# Designing a minibinder for an ArsR family regulator

The target is an ArsR family transcriptional regulator from Candidatus Bathyarchaeota archaeon.

Target sequence: MLKILFGDNALTKILDFFLENRFWDYTKTDVAREAEVSRVQLYRVWPILEKLRIVKPSRKIGATVLYKANTESPIFKKLSELALEIASKAHEETIKEEEKVAVPVEA

Starting binder: HRYKKEFKKWDKHGDKVERKLKKYPKLKKTLKKLEAVRKKAKKEADTEAGKDAVEHLAIVNFSAIEKVKKAQ

Structure prediction before any mutation:
């Protein structure tokens, strides 16, 4: 989603991960694996996510903290709105390709 | 009201994406995620959480169809 607009890098990969997986919590190791970023890249980016309150701690298992998307964050909400708009444009293009019958486009 | 119509659009698209995902056993986790997100969005679309739920569904739909295209 965001990587399409802003480029494919560690930050956009991790932001897209949390936008897609806002229902569940994860360890940092899980985030790095699922977002396909190195641990070094994740640790470099992570303070930004915390400072902007895009992520929040969810629970602790022993010494390990699990994190999830902070859907109450105003910044997260704006990112989610932007991602919906990107998805909507891609959906419109897919519909045009798959259907031979013209469908009115609503703005 | 707006999010109920938006939900129906993305749920219909999600149904098509699920049928495609079922063709690729390696995408089973993606299929289960989309199923869970559709279920939650259906429950929440008419609530104050409807905006977030519909946005989540649309985002997951997009990610899932991109994974299908890559697997083809």
């Amino acid at each position: 989603m965001l990587k399409i607009l802003f480029g494919d890098n560690a930050l956009t990969k991790i932001l897209d991960f949390f936008l897609e997986n806002r229902f569940w919590d994860y360890t940092k190791t899980d985030v790095a694996r699922e977002a396909e970023v190195s641990r070094v890249q994740l640790y470099r980016v992570w303070p930004i996510l915390e400072k902007l309150r895009i992520v929040k701690p969810s629970r602790k298992i022993g010494a390990t903290v699990l994190y999830k998307a902070n859907t109450e964050s105003p910044i997260f909400k704006k990112l989610s709105e932007l991602a919906l708009e990107i998805a909507s444009k891609a959906h419109e293009e897919t519909i045009k390709e798959e259907e031979k019958v013209a469908v009115p486009v609503e703005a | 009201h707006r999010y109920k119509k938006e939900f129906k659009k993305w749920d219909k698209h999600g149904d098509k994406v699920e049928r495609k995902l079922k063709k690729y056993p390696k995408l089973k986790k993606t299929l289960k995620k989309l199923e869970a997100v559709r279920k939650k969005a259906k429950k929440e679309a008419d609530t104050e959480a409807g905006k977030d739920a519909v946005e989540h569904l649309a985002i997951v739909n997009f990610s899932a169809i991109e994974k299908v295209k890559k697997a083809q």

Every binding effect and structure described here is computed rather than measured.

## 1. What does K to R at position 67 do?

Binder K67, in helix 3, has no lasting contact with the target. Predicted affinity is essentially unchanged, and the starting design remains the incumbent. Arginine keeps the charge and likewise finds no steady partner.

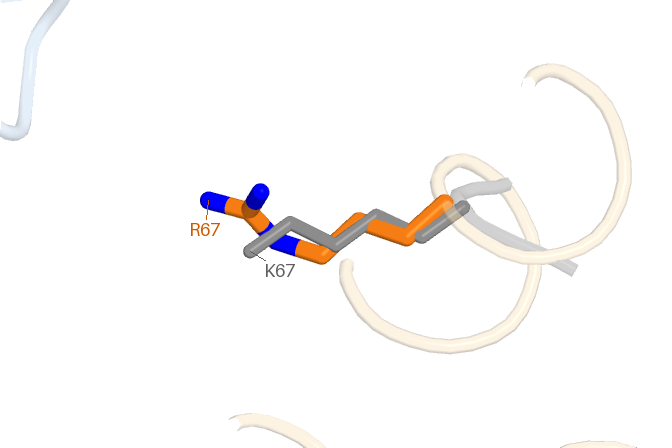
K to R at position 67, old side chain gray and new orange, with no target residue (otherwise blue) near enough to draw. Each close-up shows one of several predicted models, with close polar atoms joined by dashes; a bond that most other predictions lack is treated as absent in the text.

## 2. How does E to W at position 55 fare?

Binder E55, in helix 3, hydrogen-bonds to target S80 and lies against L84 and the like-charged E81. The calculation strongly disfavors this mutant. Tryptophan still touches E81 and L84, but the hydrogen bond disappears and binder W10 loses target L84 and A87. These losses probably outweigh any relief from charge repulsion.

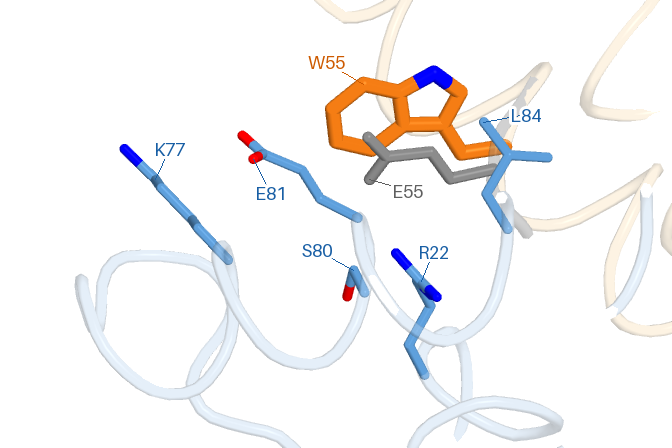
E to W at position 55, with target S80, E81 and L84.

## 3. What about T to E at position 47, H to Y at 56 and I to T at 59?

Binder T47 is a loop residue without steady target contacts. In helix 3, H56 hydrogen-bonds to the target's E20 backbone and touches R22 and F23, while I59 meets target L19, E20 and A83. Predicted affinity decreases sharply. Position 47 stays unengaged, tyrosine lacks the hydrogen bond, and the smaller threonine misses A83. Either loss could contribute.

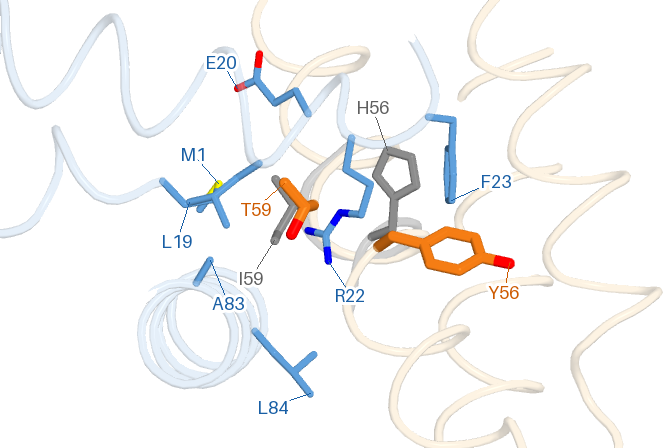
H to Y at position 56 and I to T at 59, with target E20, F23 and A83.

## 4. What follows from F to Y at position 62 and K to R at 67?

Binder F62, in helix 3, rests on a nonpolar patch of target M1, I4, A87 and A90, while binder K67 has no partner. The modelled interface improves, making this mutant the incumbent. Tyrosine probably deserves the credit, since the arginine alone was neutral, but the unchanged contacts do not explain why.

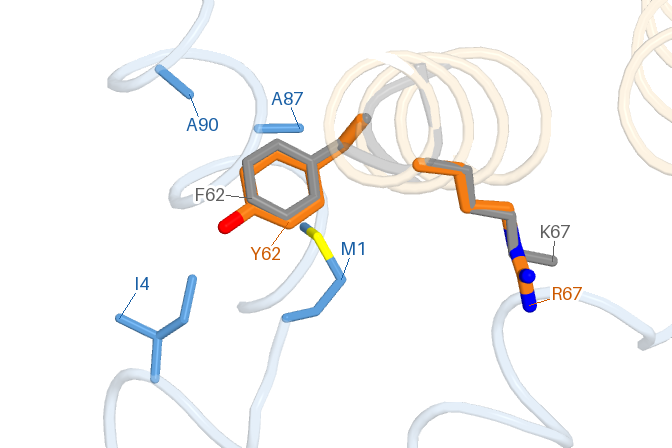
F to Y at position 62 and K to R at 67, with target M1, I4, A87 and A90.

## 5. What does E to I at position 6 do?

Binder E6, in helix 1, only grazes target L84 and S88. The calculation is indifferent, so the incumbent stays. Isoleucine merely brushes L84, which binder W10 no longer touches. Position 6 seems too peripheral to reward a hydrophobic side chain.

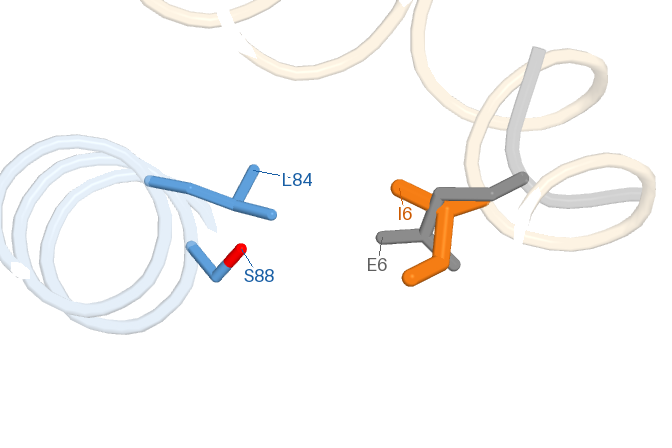
E to I at position 6, with target L84 and S88.

## 6. How does K to R at position 40 fare?

Binder K40, in helix 2, leans on target F23. Predicted affinity increases, and the mutation is carried forward. Arginine keeps that contact, while binder K9 eases away from target H91. Arginine's flat, charged group may suit the aromatic ring better.

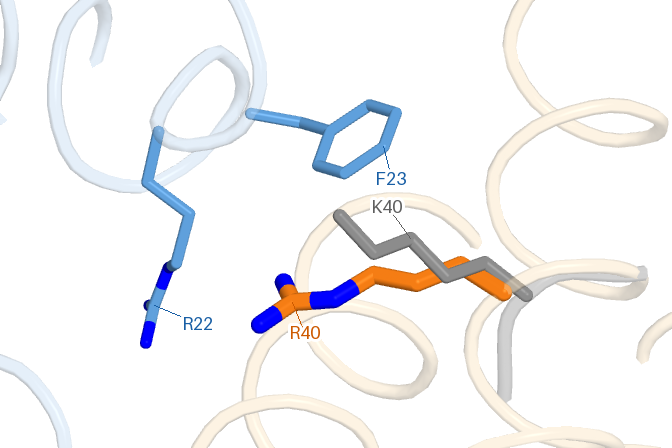
K to R at position 40, with target R22 and F23.

## 7. What about E to Y at position 55, H to Y at 56 and Y to L at 62?

Binder E55 and H56 hydrogen-bond to target S80 and E20 respectively, and binder Y62 covers the nonpolar patch. The modelled interface deteriorates severely. The binder shifts: Y55 touches only target L84, Y56 bonds to the backbone of target E20 and R22, and L62 meets target A87, S88, H91 and I95. Binder W10 loses much of its packing, a plausible cost that cannot be assigned to one mutation.

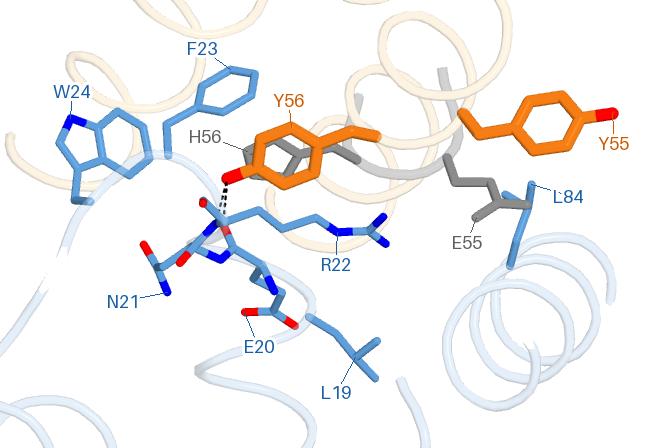
E to Y at position 55 and H to Y at 56, with target E20, R22 and L84.

## 8. What about A to M at position 45, D to N at 52 and S to V at 63?

Binder A45, in helix 2, has no regular partner. In helix 3, D52 forms a salt bridge with target R22 and touches T71, while S63 hydrogen-bonds to target E20. This mutant is favored by the calculation and becomes the incumbent. Methionine stays unengaged, asparagine hydrogen-bonds to R22, and valine touches E20 without bonding. E20 also gains packing from binder K33 and loses it from I59. The fit around E20 and R22 may be better, but no mutation is isolated.

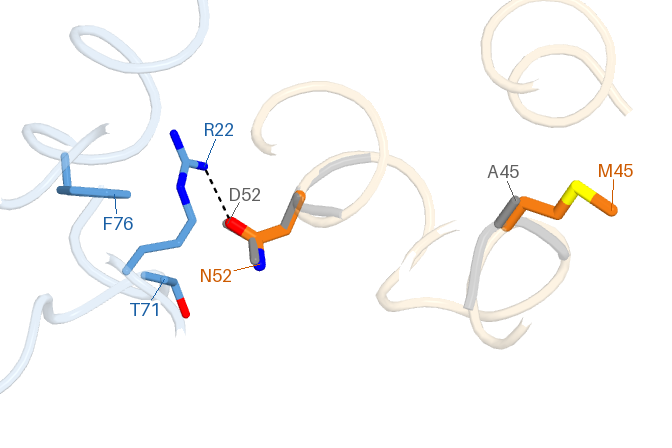
D to N at position 52 and A to M at 45, with target R22, T71 and F76.

## 9. What does H to Y at position 56 do alone?

Binder H56 bonds to the target's E20 backbone and sits against R22 and F23. Predicted affinity decreases steeply. Yet tyrosine touches the whole target stretch from E20 to W24 and adds a backbone bond to R22. Binder K33 loses its salt bridge to target E20, and binder W10 loses target A87, suggesting that the larger ring disturbs the fit elsewhere.

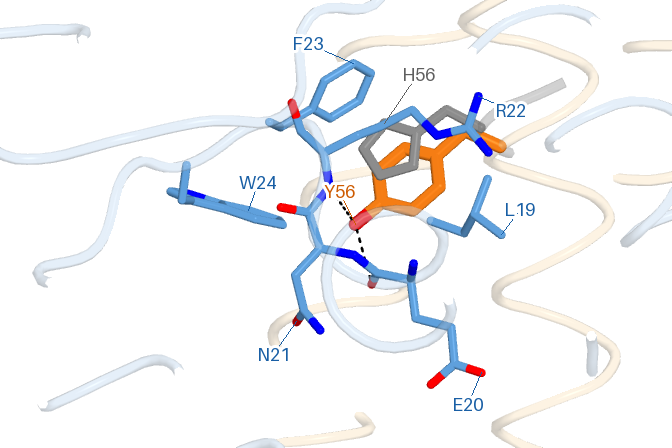
H to Y at position 56, with target L19 through W24.

## 10. What follows from K to E at position 51 and N to F at 52?

In helix 3, binder K51 forms a salt bridge with target E81, and binder N52 bonds to target R22. The pair is heavily disfavored by the calculation. Glutamate loses contact, while phenylalanine lies against target R22, T71 and F76. That packing apparently cannot replace the polar interactions.

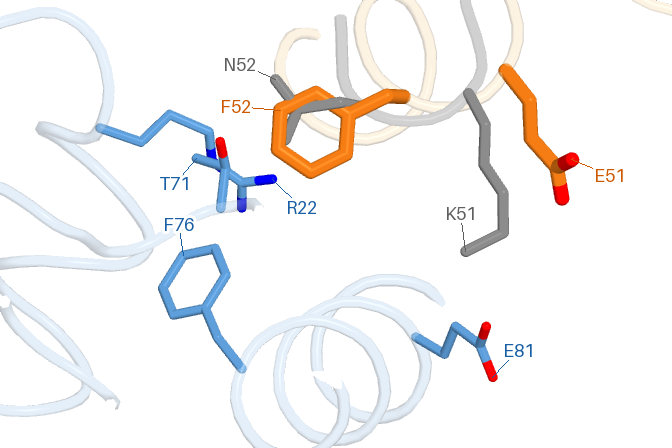
K to E at position 51 and N to F at 52, with target R22, F76 and E81.

## 11. How do N to L at position 52 and R to S at 67 fare?

Binder N52 engages target R22 and T71, and in this incumbent R67 forms a salt bridge with target E20. The modelled interface deteriorates greatly. Leucine touches target T71 and K77, with a backbone hydrogen bond to R22, while serine has no partner. E20 loses its bridges to binder positions 67 and 33, a likely contributor.

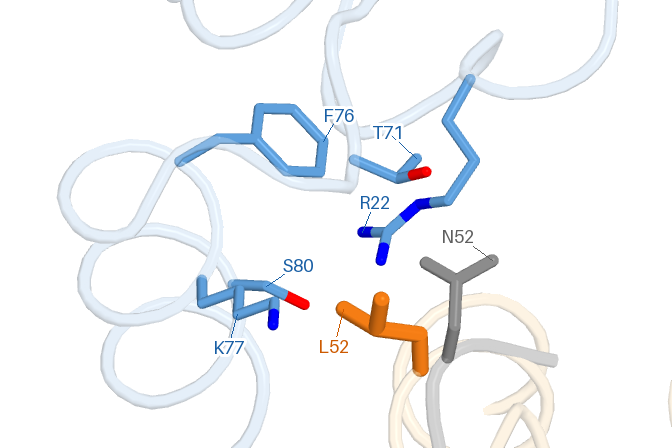
N to L at position 52, with target R22, T71 and K77.

## 12. What does K to E at position 9 do?

Binder K9, in helix 1, skims target S88 and H91. Predicted affinity holds about level, and the incumbent stays. Glutamate makes no lasting contact, though binder K29 gains a salt bridge to target E34. Charge at this edge position seems unimportant.

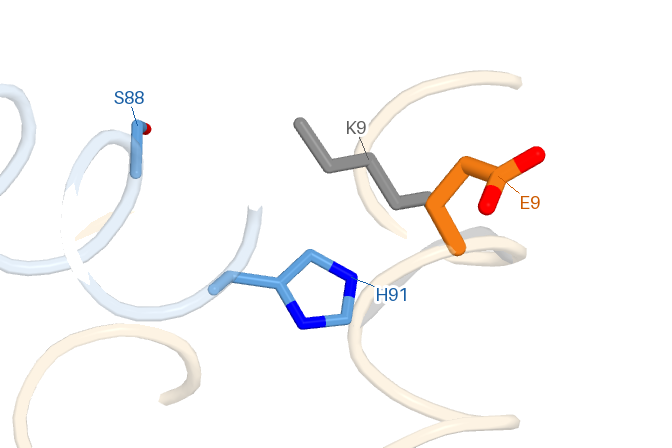
K to E at position 9, with target S88 and H91.

## 13. What about K to F at position 33, R to Y at 40 and E to I at 55?

Binder K33, in helix 2, pairs with target E20, bonds to N21 and touches W24. Binder R40 meets target F23, and binder E55 bonds to target S80. The calculation disfavors this mutant by a wide margin. The replacements still touch W24, F23 and S80, but the hydrogen bonds and salt bridge vanish, as does binder R67's bridge. Together these losses probably explain the result.

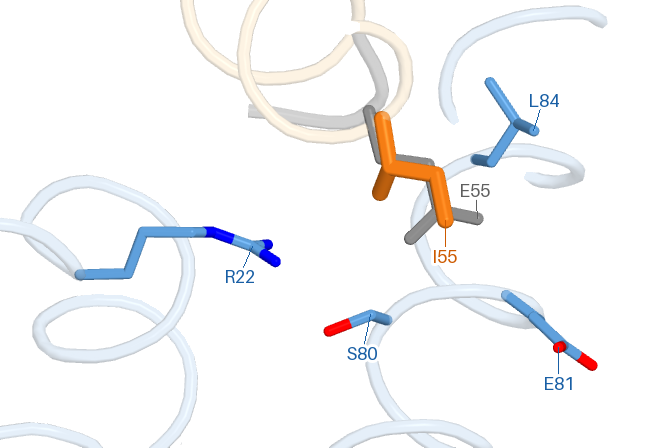
E to I at position 55, with target S80, E81 and L84.

## 14. What follows from N to E at position 52, Y to F at 62 and V to S at 63?

Binder N52 bonds to target R22, Y62 covers the patch, now including target I86, and V63 touches target E20. Predicted affinity decreases greatly. Glutamate forms a salt bridge with R22 and serine bonds to E20, but phenylalanine misses I86. Restoring starting residues at 62 and 63 may undo earlier gains, though individual effects are unresolved.

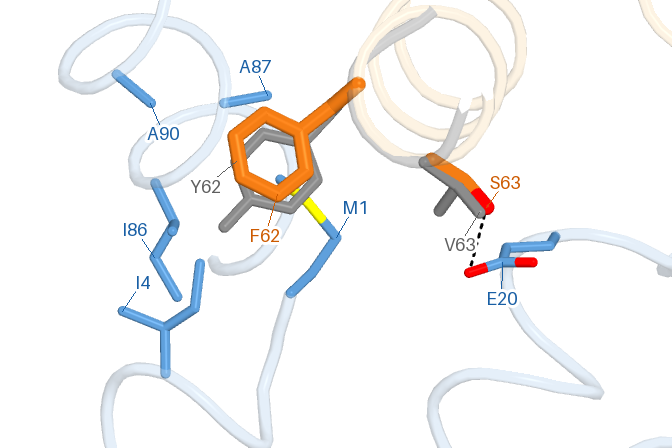
Y to F at position 62 and V to S at 63, with target M1, E20 and I86.

## 15. How do K to E at position 33, N to T at 52 and R to W at 67 fare?

Binder K33 and R67 pair with target E20, while binder N52 bonds to target R22. The calculation strongly disfavors the combination. It cannot place the binder reliably, so new contacts are unknown. Removing positive charges and adding an acid near E20 is a possible cause.

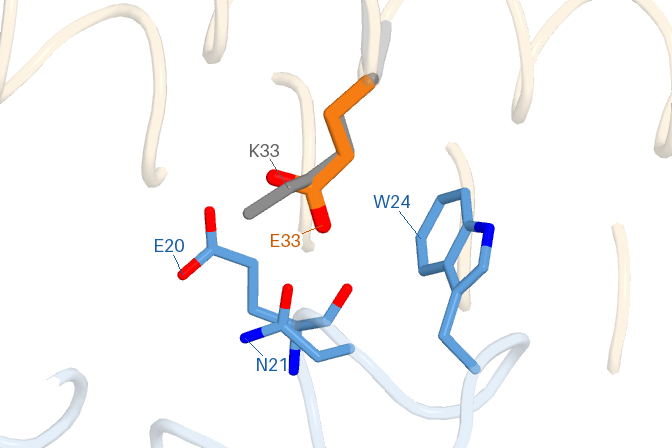
K to E at position 33, laid onto the incumbent's pose, with target E20, N21 and W24.

## 16. What does Y to Q at position 62 do?

Binder Y62 spans target M1, I4, I86, A87 and A90. The modelled interface deteriorates. Glutamine keeps M1 and A87 and reaches target H91, but leaves the rest of the patch, which a broad ring probably covers better.

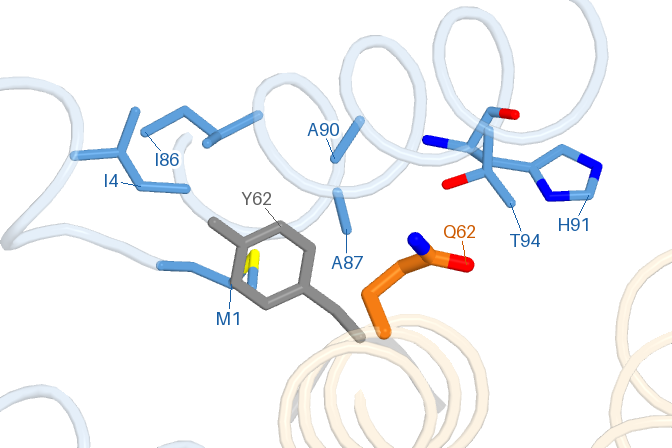
Y to Q at position 62, with target M1, I4, A87 and H91.

## 17. How does I to R at position 59 fare?

Binder I59 now nestles against target M1 and A83. Predicted affinity decreases sharply. Arginine touches target M1, L19 and E20 and gains a salt bridge and backbone hydrogen bond with D16, but leaves A83. Confining a long, charged side chain here likely costs more than those bonds return.

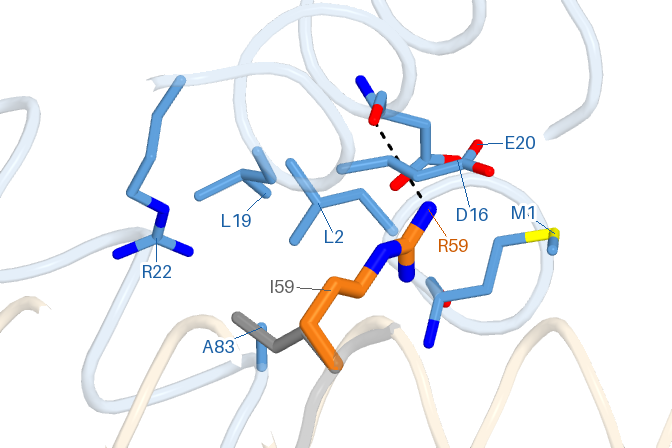
I to R at position 59, with target M1, D16 and A83.

## 18. What about K to Y at position 33, E to R at 55 and R to Y at 67?

Binder K33 and R67 flank target E20 with salt bridges, and binder E55 bonds to target S80. This mutant is heavily disfavored by the calculation. No trustworthy arrangement of the complex emerges, so blaming the loss of those interactions remains a guess.

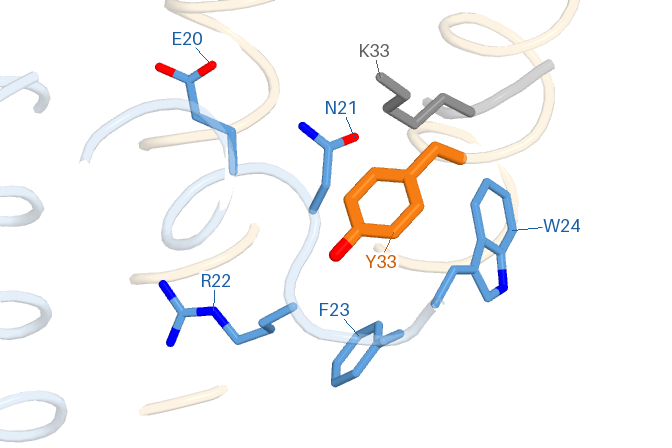
K to Y at position 33, with target E20, N21 and W24.

## Which design comes out ahead?

Mutant 8 is the overall best, with predicted affinity far above the start. It carries K to R at position 40, A to M at 45, D to N at 52, F to Y at 62, S to V at 63 and K to R at 67.

Final binder: HRYKKEFKKWDKHGDKVERKLKKYPKLKKTLKKLEAVRKRAKKEMDTEAGKNAVEHLAIVNYVAIERVKKAQ

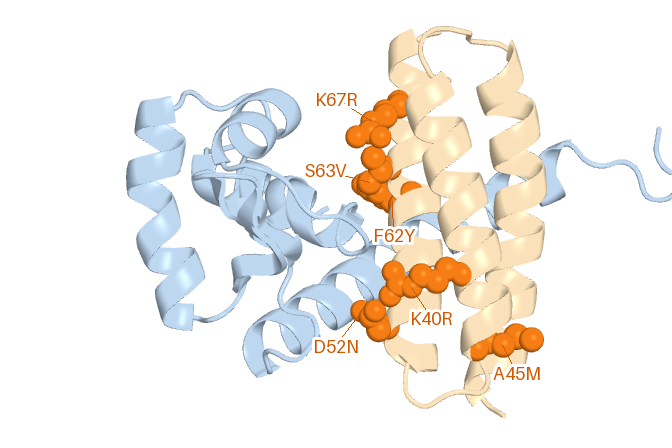
The final complex, target pale blue and binder pale orange, with side chains that differ from the start as orange spheres.

## What does this target want from a binder?

On the target's nonpolar surface, the predictions favor tyrosine at binder position 62 and a compact hydrophobic residue, isoleucine, at 59. Binder W10 covers target L84, A87, S88 and H91, although it is never mutated.

Around target E20 to W24, they favor histidine over tyrosine at binder position 56 and arginine over lysine at 40. With evidence only from combined mutations, they also favor asparagine at 52, valine at 63 and positive charges at 33 and 67. Near target S80 and E81, they favor retaining binder E55 and, less certainly, K51.

The predictions argue against trading these polar partners for bulky or hydrophobic residues, putting arginine at 59 or removing the ring at 62. Extra contacts alone do not ensure a better modelled interface.